Biochemist: The target is the DNA-binding domain-containing protein of the methylated-DNA-[protein]-cysteine S-methyltransferase family, from Actinomycetes: MADALPPLVEAVLDVVEAIPPGRVMSYGQIGELVGVGPRRVGNVMSTYGALMPWWRVVRADGRLATGHEQRALQHLQSERTALVSGGFRVDMALARHIPA

The starting minibinder is: DRLRERDRRRARRAIEAIARELERRSSAAARAYSESIRRIARRGPGISRSDVVEAEDALLELARRHPDDDRLYELGRPFRALRELLRDIRRR

Predicted complex (target, then binder):
């Protein structure tokens, strides 16, 4: 039966959709929740991420999605996400989301 | 692949929301997808599980073909509604 997305994909999308504005999660954080490595999460985001608040998923050091930094920055600024001054980097100490 | 009445209403709502969002866009591609989506919605009481899958697949294809469309995230809520509906149906 191919009438739903694979369970891994659904799990990743559910986590991403639940990230509130002004907060972010890293690929590794998401992977820990769903039981896979960050590369697998990145593959899901590259395939399905456009329909999600994709700018809220960042690298562990707060760097924005490669190739989309300016667009991600615009969204993050509009949501007042804490940023490290002078760069395309989220302040992970302040903005990291910890799901319940 | 018949749906319960409640599930048909959920499907119709989500599919119509997708169509409305696509119609607000000026691109010919978005309008073509909106027309395809509305065809599914017009099935009304005849909306099937296969129709919901078709609507979800259309969204995924739109996203795949238009990676630079910065507004696709606006379809996230109706996309989630379709995903939740298909998960609920599978569990039964």
């Amino acid at each position: 039966m191919a009438d739903a997305l694979p369970p891994l994909v659904e799990a990743v999308l559910d986590v991403v959709e639940a990230i509130p504005p002004g907060r972010v999660m890293s690929y590794g954080q998401i992977g820990e929740l769903v039981g896979v490595g960050p590369r697998r999460v990145g593959n899901v985001m590259s395939t399905y991420g456009a329909l999600m608040p994709w700018w809220r998923v960042v690298r562990a050091d707060g760097r924005l999605a490669t190739g989309h930094e300016q667009r991600a920055l615009q969204h993050l600024q509009s949501e007042r996400t804490a940023l490290v001054s002078g760069g395309f980097r989220v302040d992970m100490a302040l903005a990291r989301h910890i799901p319940a | 692949d018949r749906l319960r009445e409640r599930d048909r209403r959920r499907a119709r709502r989500a599919i119509e929301a997708i169509a409305r969002e696509l119609e607000r866009r000026s691109s010919a591609a978005a309008r073509a997808y909106s027309e395809s989506i509305r065809r599914i919605a017009r099935r009304g009481p005849g909306i099937s599980r296969s129709d919901v899958v078709e609507a979800e697949d259309a969204l995924l294809e739109l996203a795949r073909r238009h990676p630079d469309d910065d507004r696709l995230y606006e379809l996230g809520r109706p996309f989630r509604a379709l995903r939740e509906l298909l998960r609920d149906i599978r569990r039964r």

Where do they meet?

Structural biologist: The binder's third and fourth helices cover a hydrophobic patch around target Tyr48, Ala50, Leu51 and Met52. Target Glu10, Asp14 and Glu17 form an acidic flank, and target Arg71 meets the loop between those helices. All structures and binding changes here are computed, with none confirmed by measurement.

Biochemist: The first mutant has A63S and D68H. Binder Ala63 rests on target Leu51, and binder Asp68 makes a backbone hydrogen bond with target Arg71. Is predicted binding better, or not?

Structural biologist: Not. It's far worse. The serine hydrogen-bonds to target Thr47's backbone and the histidine to the target's own His68, so the new contacts don't explain the loss.

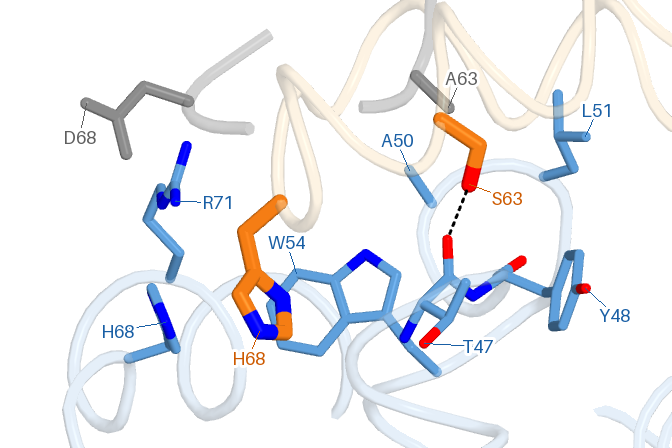
A63S and D68H near target Thr47, Leu51 and His68, with old side chains gray, new ones orange and target residues blue. Each close-up shows one of several predicted models, with close polar atoms joined by dashes; the discussion ignores those that don't recur across predictions.

Biochemist: Evaluate R43E, D68H and Y73Q for predicted affinity. Binder Arg43 has no steady contact, and binder Tyr73 lies against target Trp55 and His75.

Structural biologist: Affinity is predicted to fall sharply. The glutamine hydrogen-bonds to the backbone of target Ala50 and Met52, but salt bridges to target Asp3 and Glu17 disappear elsewhere, which may contribute.

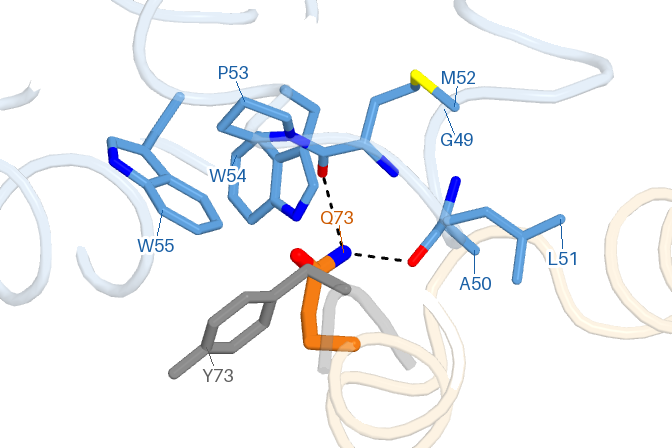
Y73Q beside target Ala50, Met52 and Trp55.

Biochemist: What is the modelled impact of L72F, R77N and R83L on binding strength? Binder Leu72 sits on target Ala50, binder Arg77 grazes target Glu17, and binder Arg83 pairs with all three flank acids.

Structural biologist: Modelled strength drops steeply, and no reliable complex emerges. Leucine cannot make those salt bridges, a plausible cause, though not an isolated one.

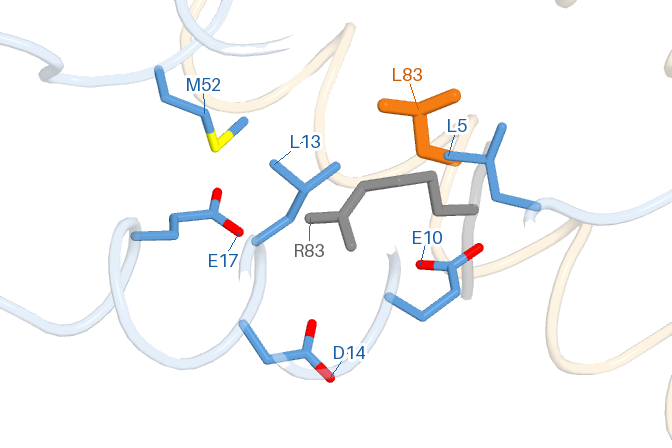
R83L overlaid on the earlier pose, by target Glu10, Asp14 and Glu17.

Biochemist: Is predicted binding better with A63S, D68H and Y73Q together, where the old residues meet target Leu51, Arg71 and Trp55?

Structural biologist: No, it's worse, though less so than with the first pair alone. The glutamine's hydrogen bonds to the target backbone may soften the loss.

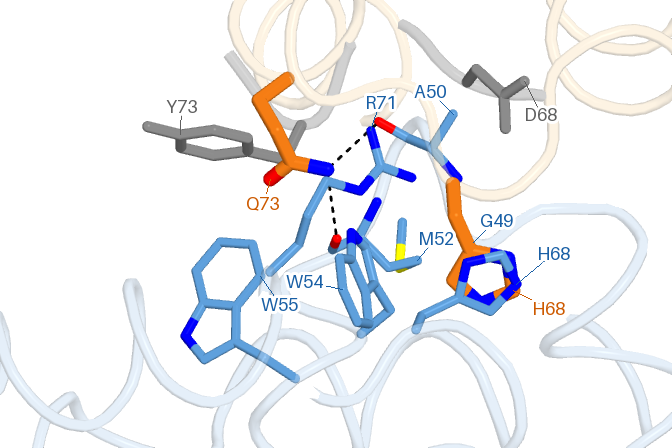
Y73Q and D68H near target Ala50, Met52 and His68.

Biochemist: Evaluate D70Y with L72V. Binder Asp70 lies against target Arg71, and binder Leu72 against target Ala50.

Structural biologist: Expected affinity decreases greatly, with no trustworthy pose. Removing an acid beside an arginine could hurt, as could shortening the leucine.

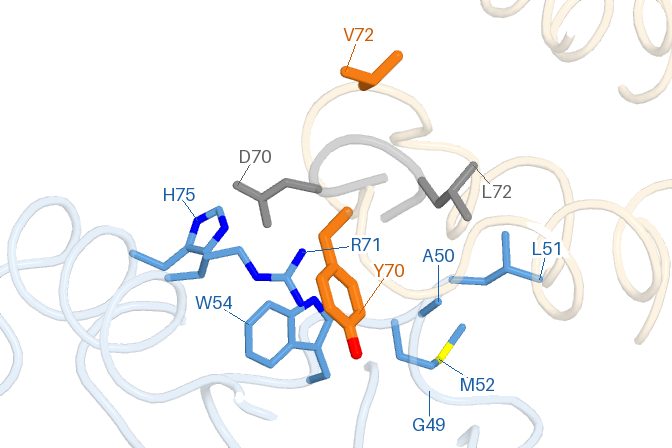
D70Y and L72V overlaid on the earlier pose, near target Ala50 and Arg71.

Biochemist: Identify the impact of A63S, H66D and D68H. That is the first pair plus a replacement at binder His66, which has no steady contact.

Structural biologist: Predicted binding strength increases, making this the best design so far, and all three carry forward. Binder Ser63 hydrogen-bonds to the backbone of target Thr47 and Ala50, while binder His68 packs against target Trp54 and His68. Only H66D separates this from the first mutant, so it makes the difference here. The aspartate only brushes target Arg71, but its charge may help seat the loop.

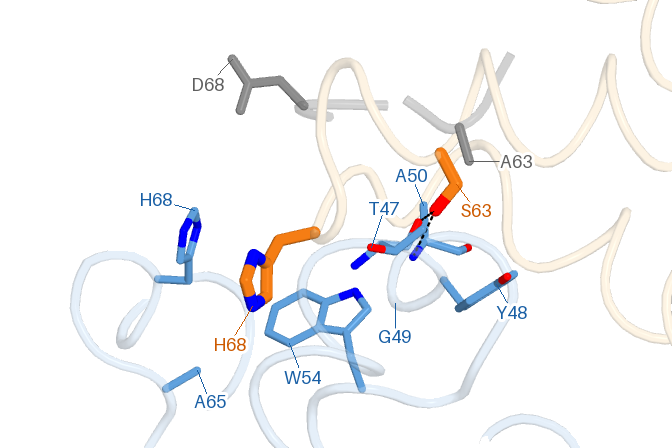
A63S and D68H near target Thr47, Ala50, Trp54 and His68.

Biochemist: From there, do V53M, L72V and R87Y improve predicted binding? Binder Val53 touches target Asp3, binder Leu72 covers target Ala50, and binder Arg87 pairs with target Glu10 and Asp14.

Structural biologist: No, it's much worse, and the placement is uncertain. Tyrosine lacks the charge for those pairings, which is one possible cause.

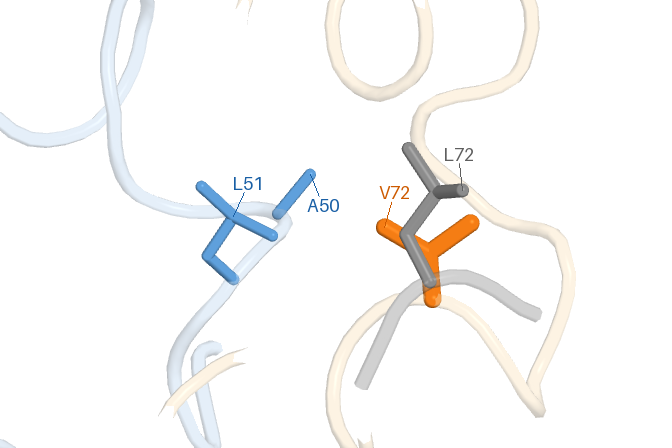
L72V beside target Ala50 and Leu51.

Biochemist: Evaluate R64A with Y73Q. Binder Arg64 leans on target Thr47, and binder Tyr73 now contacts target Met52, Pro53 and Trp55.

Structural biologist: There is no discernible effect on predicted affinity, so neither is kept. The alanine's backbone hydrogen-bonds with target Thr47, and the glutamine again reaches the target backbone, perhaps offsetting the lost packing.

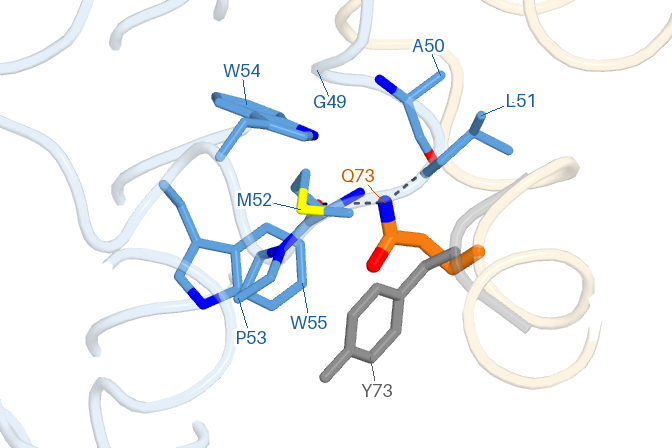
Y73Q against target Ala50, Met52, Pro53 and Trp55.

Biochemist: What impact do L60W, R64L and H68M have? Binder Leu60 meets target Tyr48, binder Arg64 target Thr47, and binder His68 target Trp54 and His68.

Structural biologist: Computed binding strength falls heavily, without a dependable pose. Tryptophan may crowd target Tyr48, and methionine cannot reproduce the histidine's side-chain hydrogen bond.

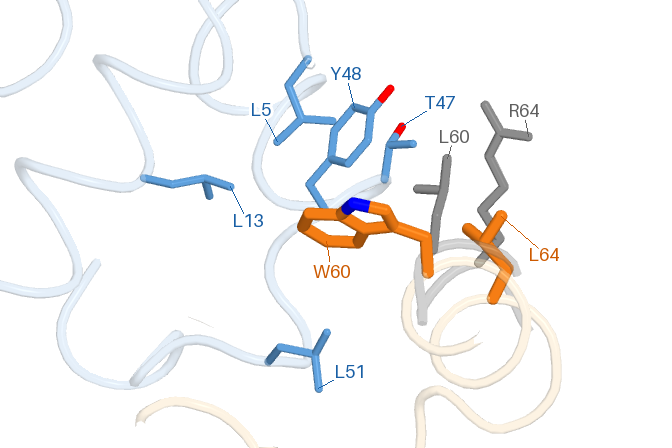
L60W and R64L near target Thr47 and Tyr48.

Biochemist: Is predicted binding better after L59V and L72S? Those binder leucines touch target Leu51 and Ala50, respectively.

Structural biologist: It's far worse. The valine keeps its contact, but the serine has no steady partner. The binder shifts, and its Ser63 loses its hydrogen bonds to the target, suggesting the leucines help hold it in register.

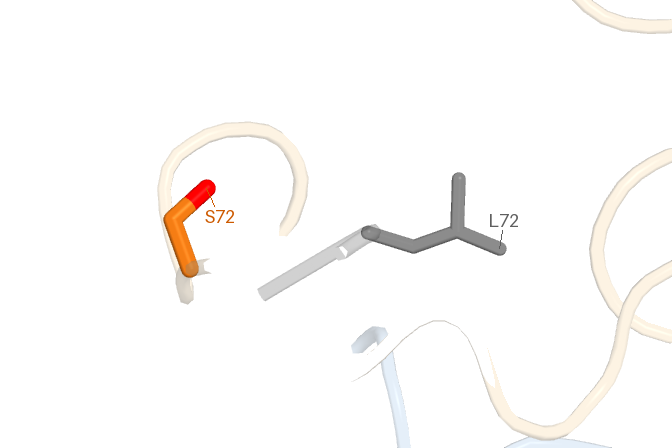
L72S, with the old binder overlaid on the new pose.

Biochemist: Evaluate V53P, L72V and R90K. The old residues contact target Asp3, Ala50 and Ala4, in that order.

Structural biologist: Predicted affinity decreases markedly. The valine still reaches target Ala50, yet binder Ser63 again loses its hydrogen bonds. Proline may distort the third helix, and valine may fill the leucine's space poorly.

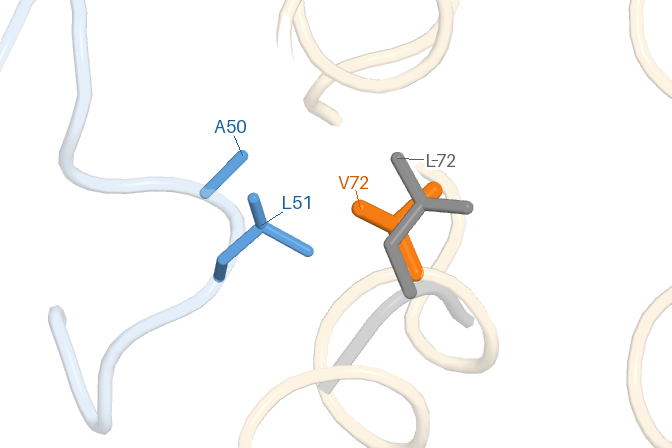
L72V next to target Ala50 and Leu51.

Biochemist: Identify the impact of L60F, L86W and R87K. Binder Leu60 touches target Tyr48, binder Leu86 target Asp3 and Ala4, and binder Arg87 target Glu10 and Asp14.

Structural biologist: Expected binding strength is much lower, with no convincing complex. Lysine keeps the charge, so I suspect the bulky rings, although that isn't isolated.

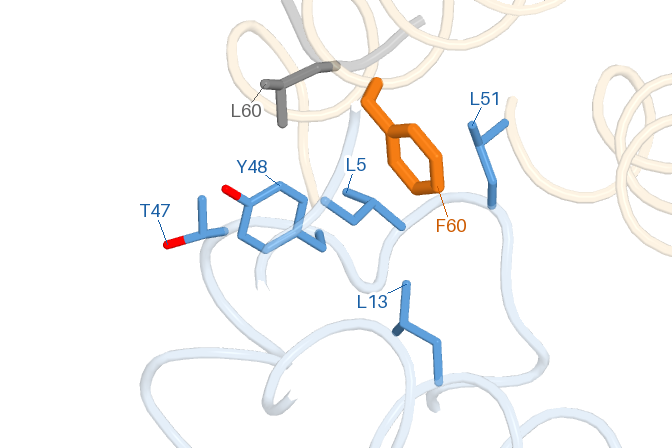
L60F near target Leu5, Tyr48 and Leu51.

Biochemist: Is predicted binding better with V53L, L59E and D66Q? Binder Val53 meets target Asp3, binder Leu59 target Leu51, and binder Asp66 skims target Ala50 and Arg71.

Structural biologist: No, far worse, and the pose is unresolved. A charge against the hydrophobic patch could be costly, as could losing the loop's aspartate.

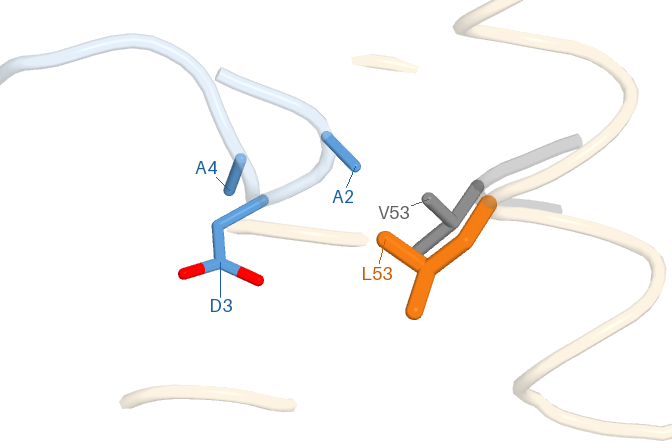
V53L beside target Ala2, Asp3 and Ala4.

Biochemist: Evaluate D69V, F79I and R83I. Binder Asp69 grazes target Ala50 and Arg71, and binder Phe79 nestles among target Leu13, Tyr48, Leu51 and Met52. Binder Arg83 bridges the acidic flank.

Structural biologist: Predicted affinity plunges, leaving no reliable placement. The isoleucines probably sacrifice both the ring's broad packing and the salt bridges.

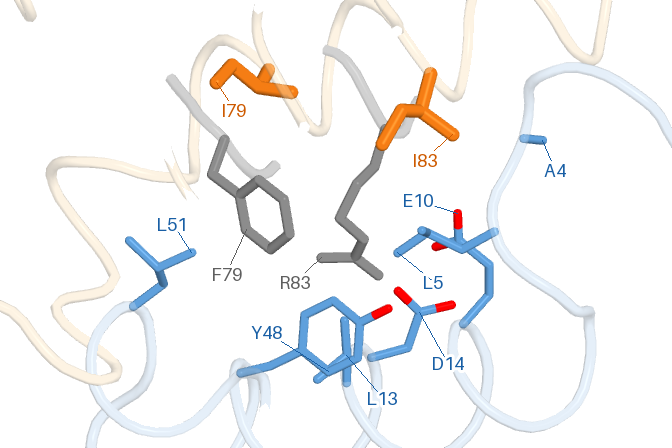
R83I and F79I overlaid on the earlier pose, near target Glu10, Leu13, Asp14 and Leu51.

Biochemist: What is the impact of Y73Q with G76R? Binder Tyr73 lies on target Met52, Pro53 and Trp55, while binder Gly76 scarcely reaches target Glu17 and Leu51.

Structural biologist: Modelled binding strength increases, and both join the best design so far. The glutamine makes its usual hydrogen bonds. The arginine lies along target Leu51, Met52 and Pro53 and forms a salt bridge with target Glu17, despite the like charge of target Arg56 nearby. Filling the gap beside glycine plausibly helps, but G76R never appears alone.

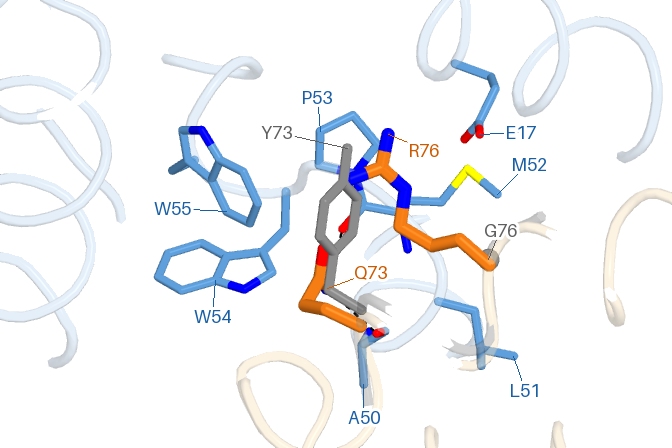
Y73Q and G76R near target Glu17, Leu51, Met52 and Pro53.

Biochemist: Is predicted binding better after R4T, D57R and L60V? Of the old residues, only binder Leu60 has a steady contact, with target Tyr48.

Structural biologist: Better, yes, and all three stay. The valine keeps that contact, the other two still make none, and binder Asp70 gains a hydrogen bond to target Trp54. A smaller side chain may let the helix settle, but the contacts don't single out a cause.

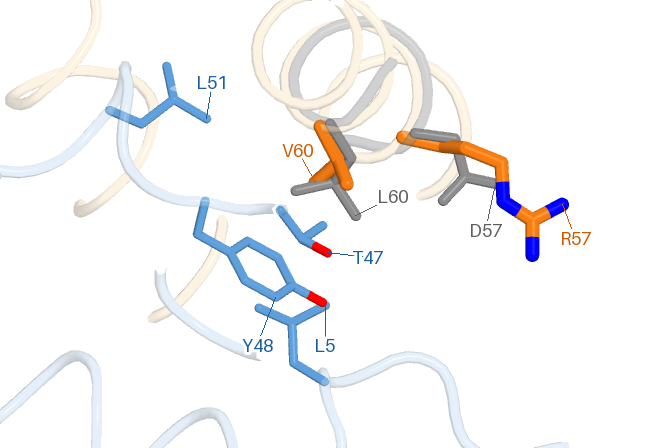
L60V and D57R, with target Leu5, Thr47, Tyr48 and Leu51.

Biochemist: Evaluate E54R with L86Q. Binder Glu54 has no steady partner, and binder Leu86 rests on target Ala4.

Structural biologist: Predicted affinity decreases sharply. The arginine finds no partner, the glutamine hardly reaches target Ala4, and binder Arg49 loses its salt bridge to target Asp3. That edge may need hydrophobic support.

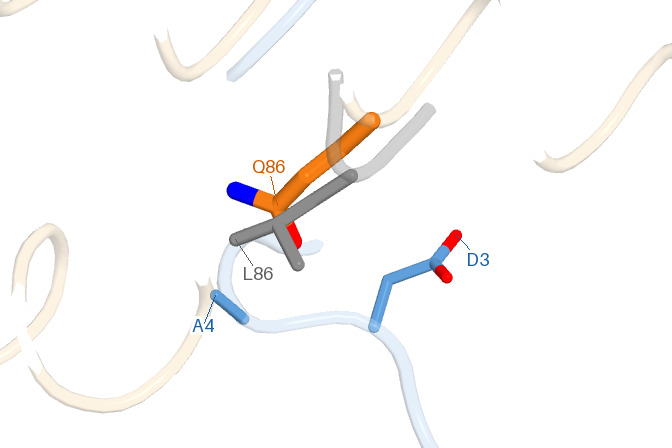
L86Q beside target Asp3 and Ala4.

Biochemist: Which design is best overall?

Structural biologist: The one with R4T, D57R, L60V, A63S, H66D, D68H, Y73Q and G76R, predicted to bind far better than the start, with a confidently modelled interface: DRLTERDRRRARRAIEAIARELERRSSAAARAYSESIRRIARRGPGISRSDVVEAERALVELSRRDPHDDRLQELRRPFRALRELLRDIRRR

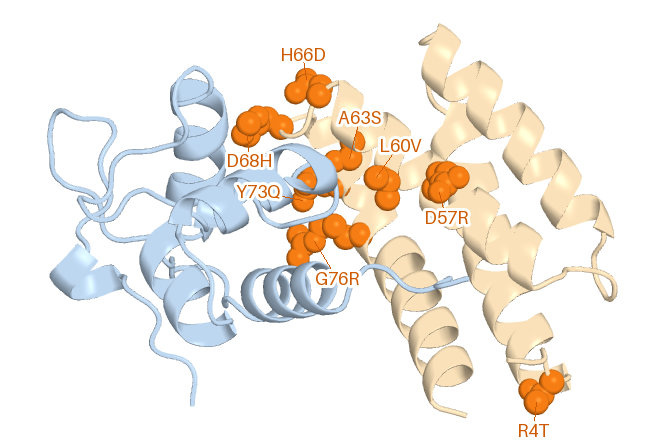
The final complex, with the target pale blue, the binder pale orange and changed side chains as orange spheres.

Biochemist: So what does this target want from a binder?

Structural biologist: The predictions favor binder Phe79, Leu59 and Leu72 over the hydrophobic patch, a compact Val60 against target Tyr48, and Leu86 on target Ala4. They favor arginines at binder positions 76, 83 and 87 for the acidic flank, and at 49 for target Asp3. Binder Ser63 and Gln73 supply hydrogen bonds to the target backbone. Binder Ser63 and His68 help only alongside Asp66, which ends up paired with target Arg71.

The predictions disfavor replacing binder Leu72, putting large rings at binder position 60, stripping charge from binder Arg83 or Arg87, and making the hydrophobic contacts polar. Those replacements all come in combinations, so each warning is an inference.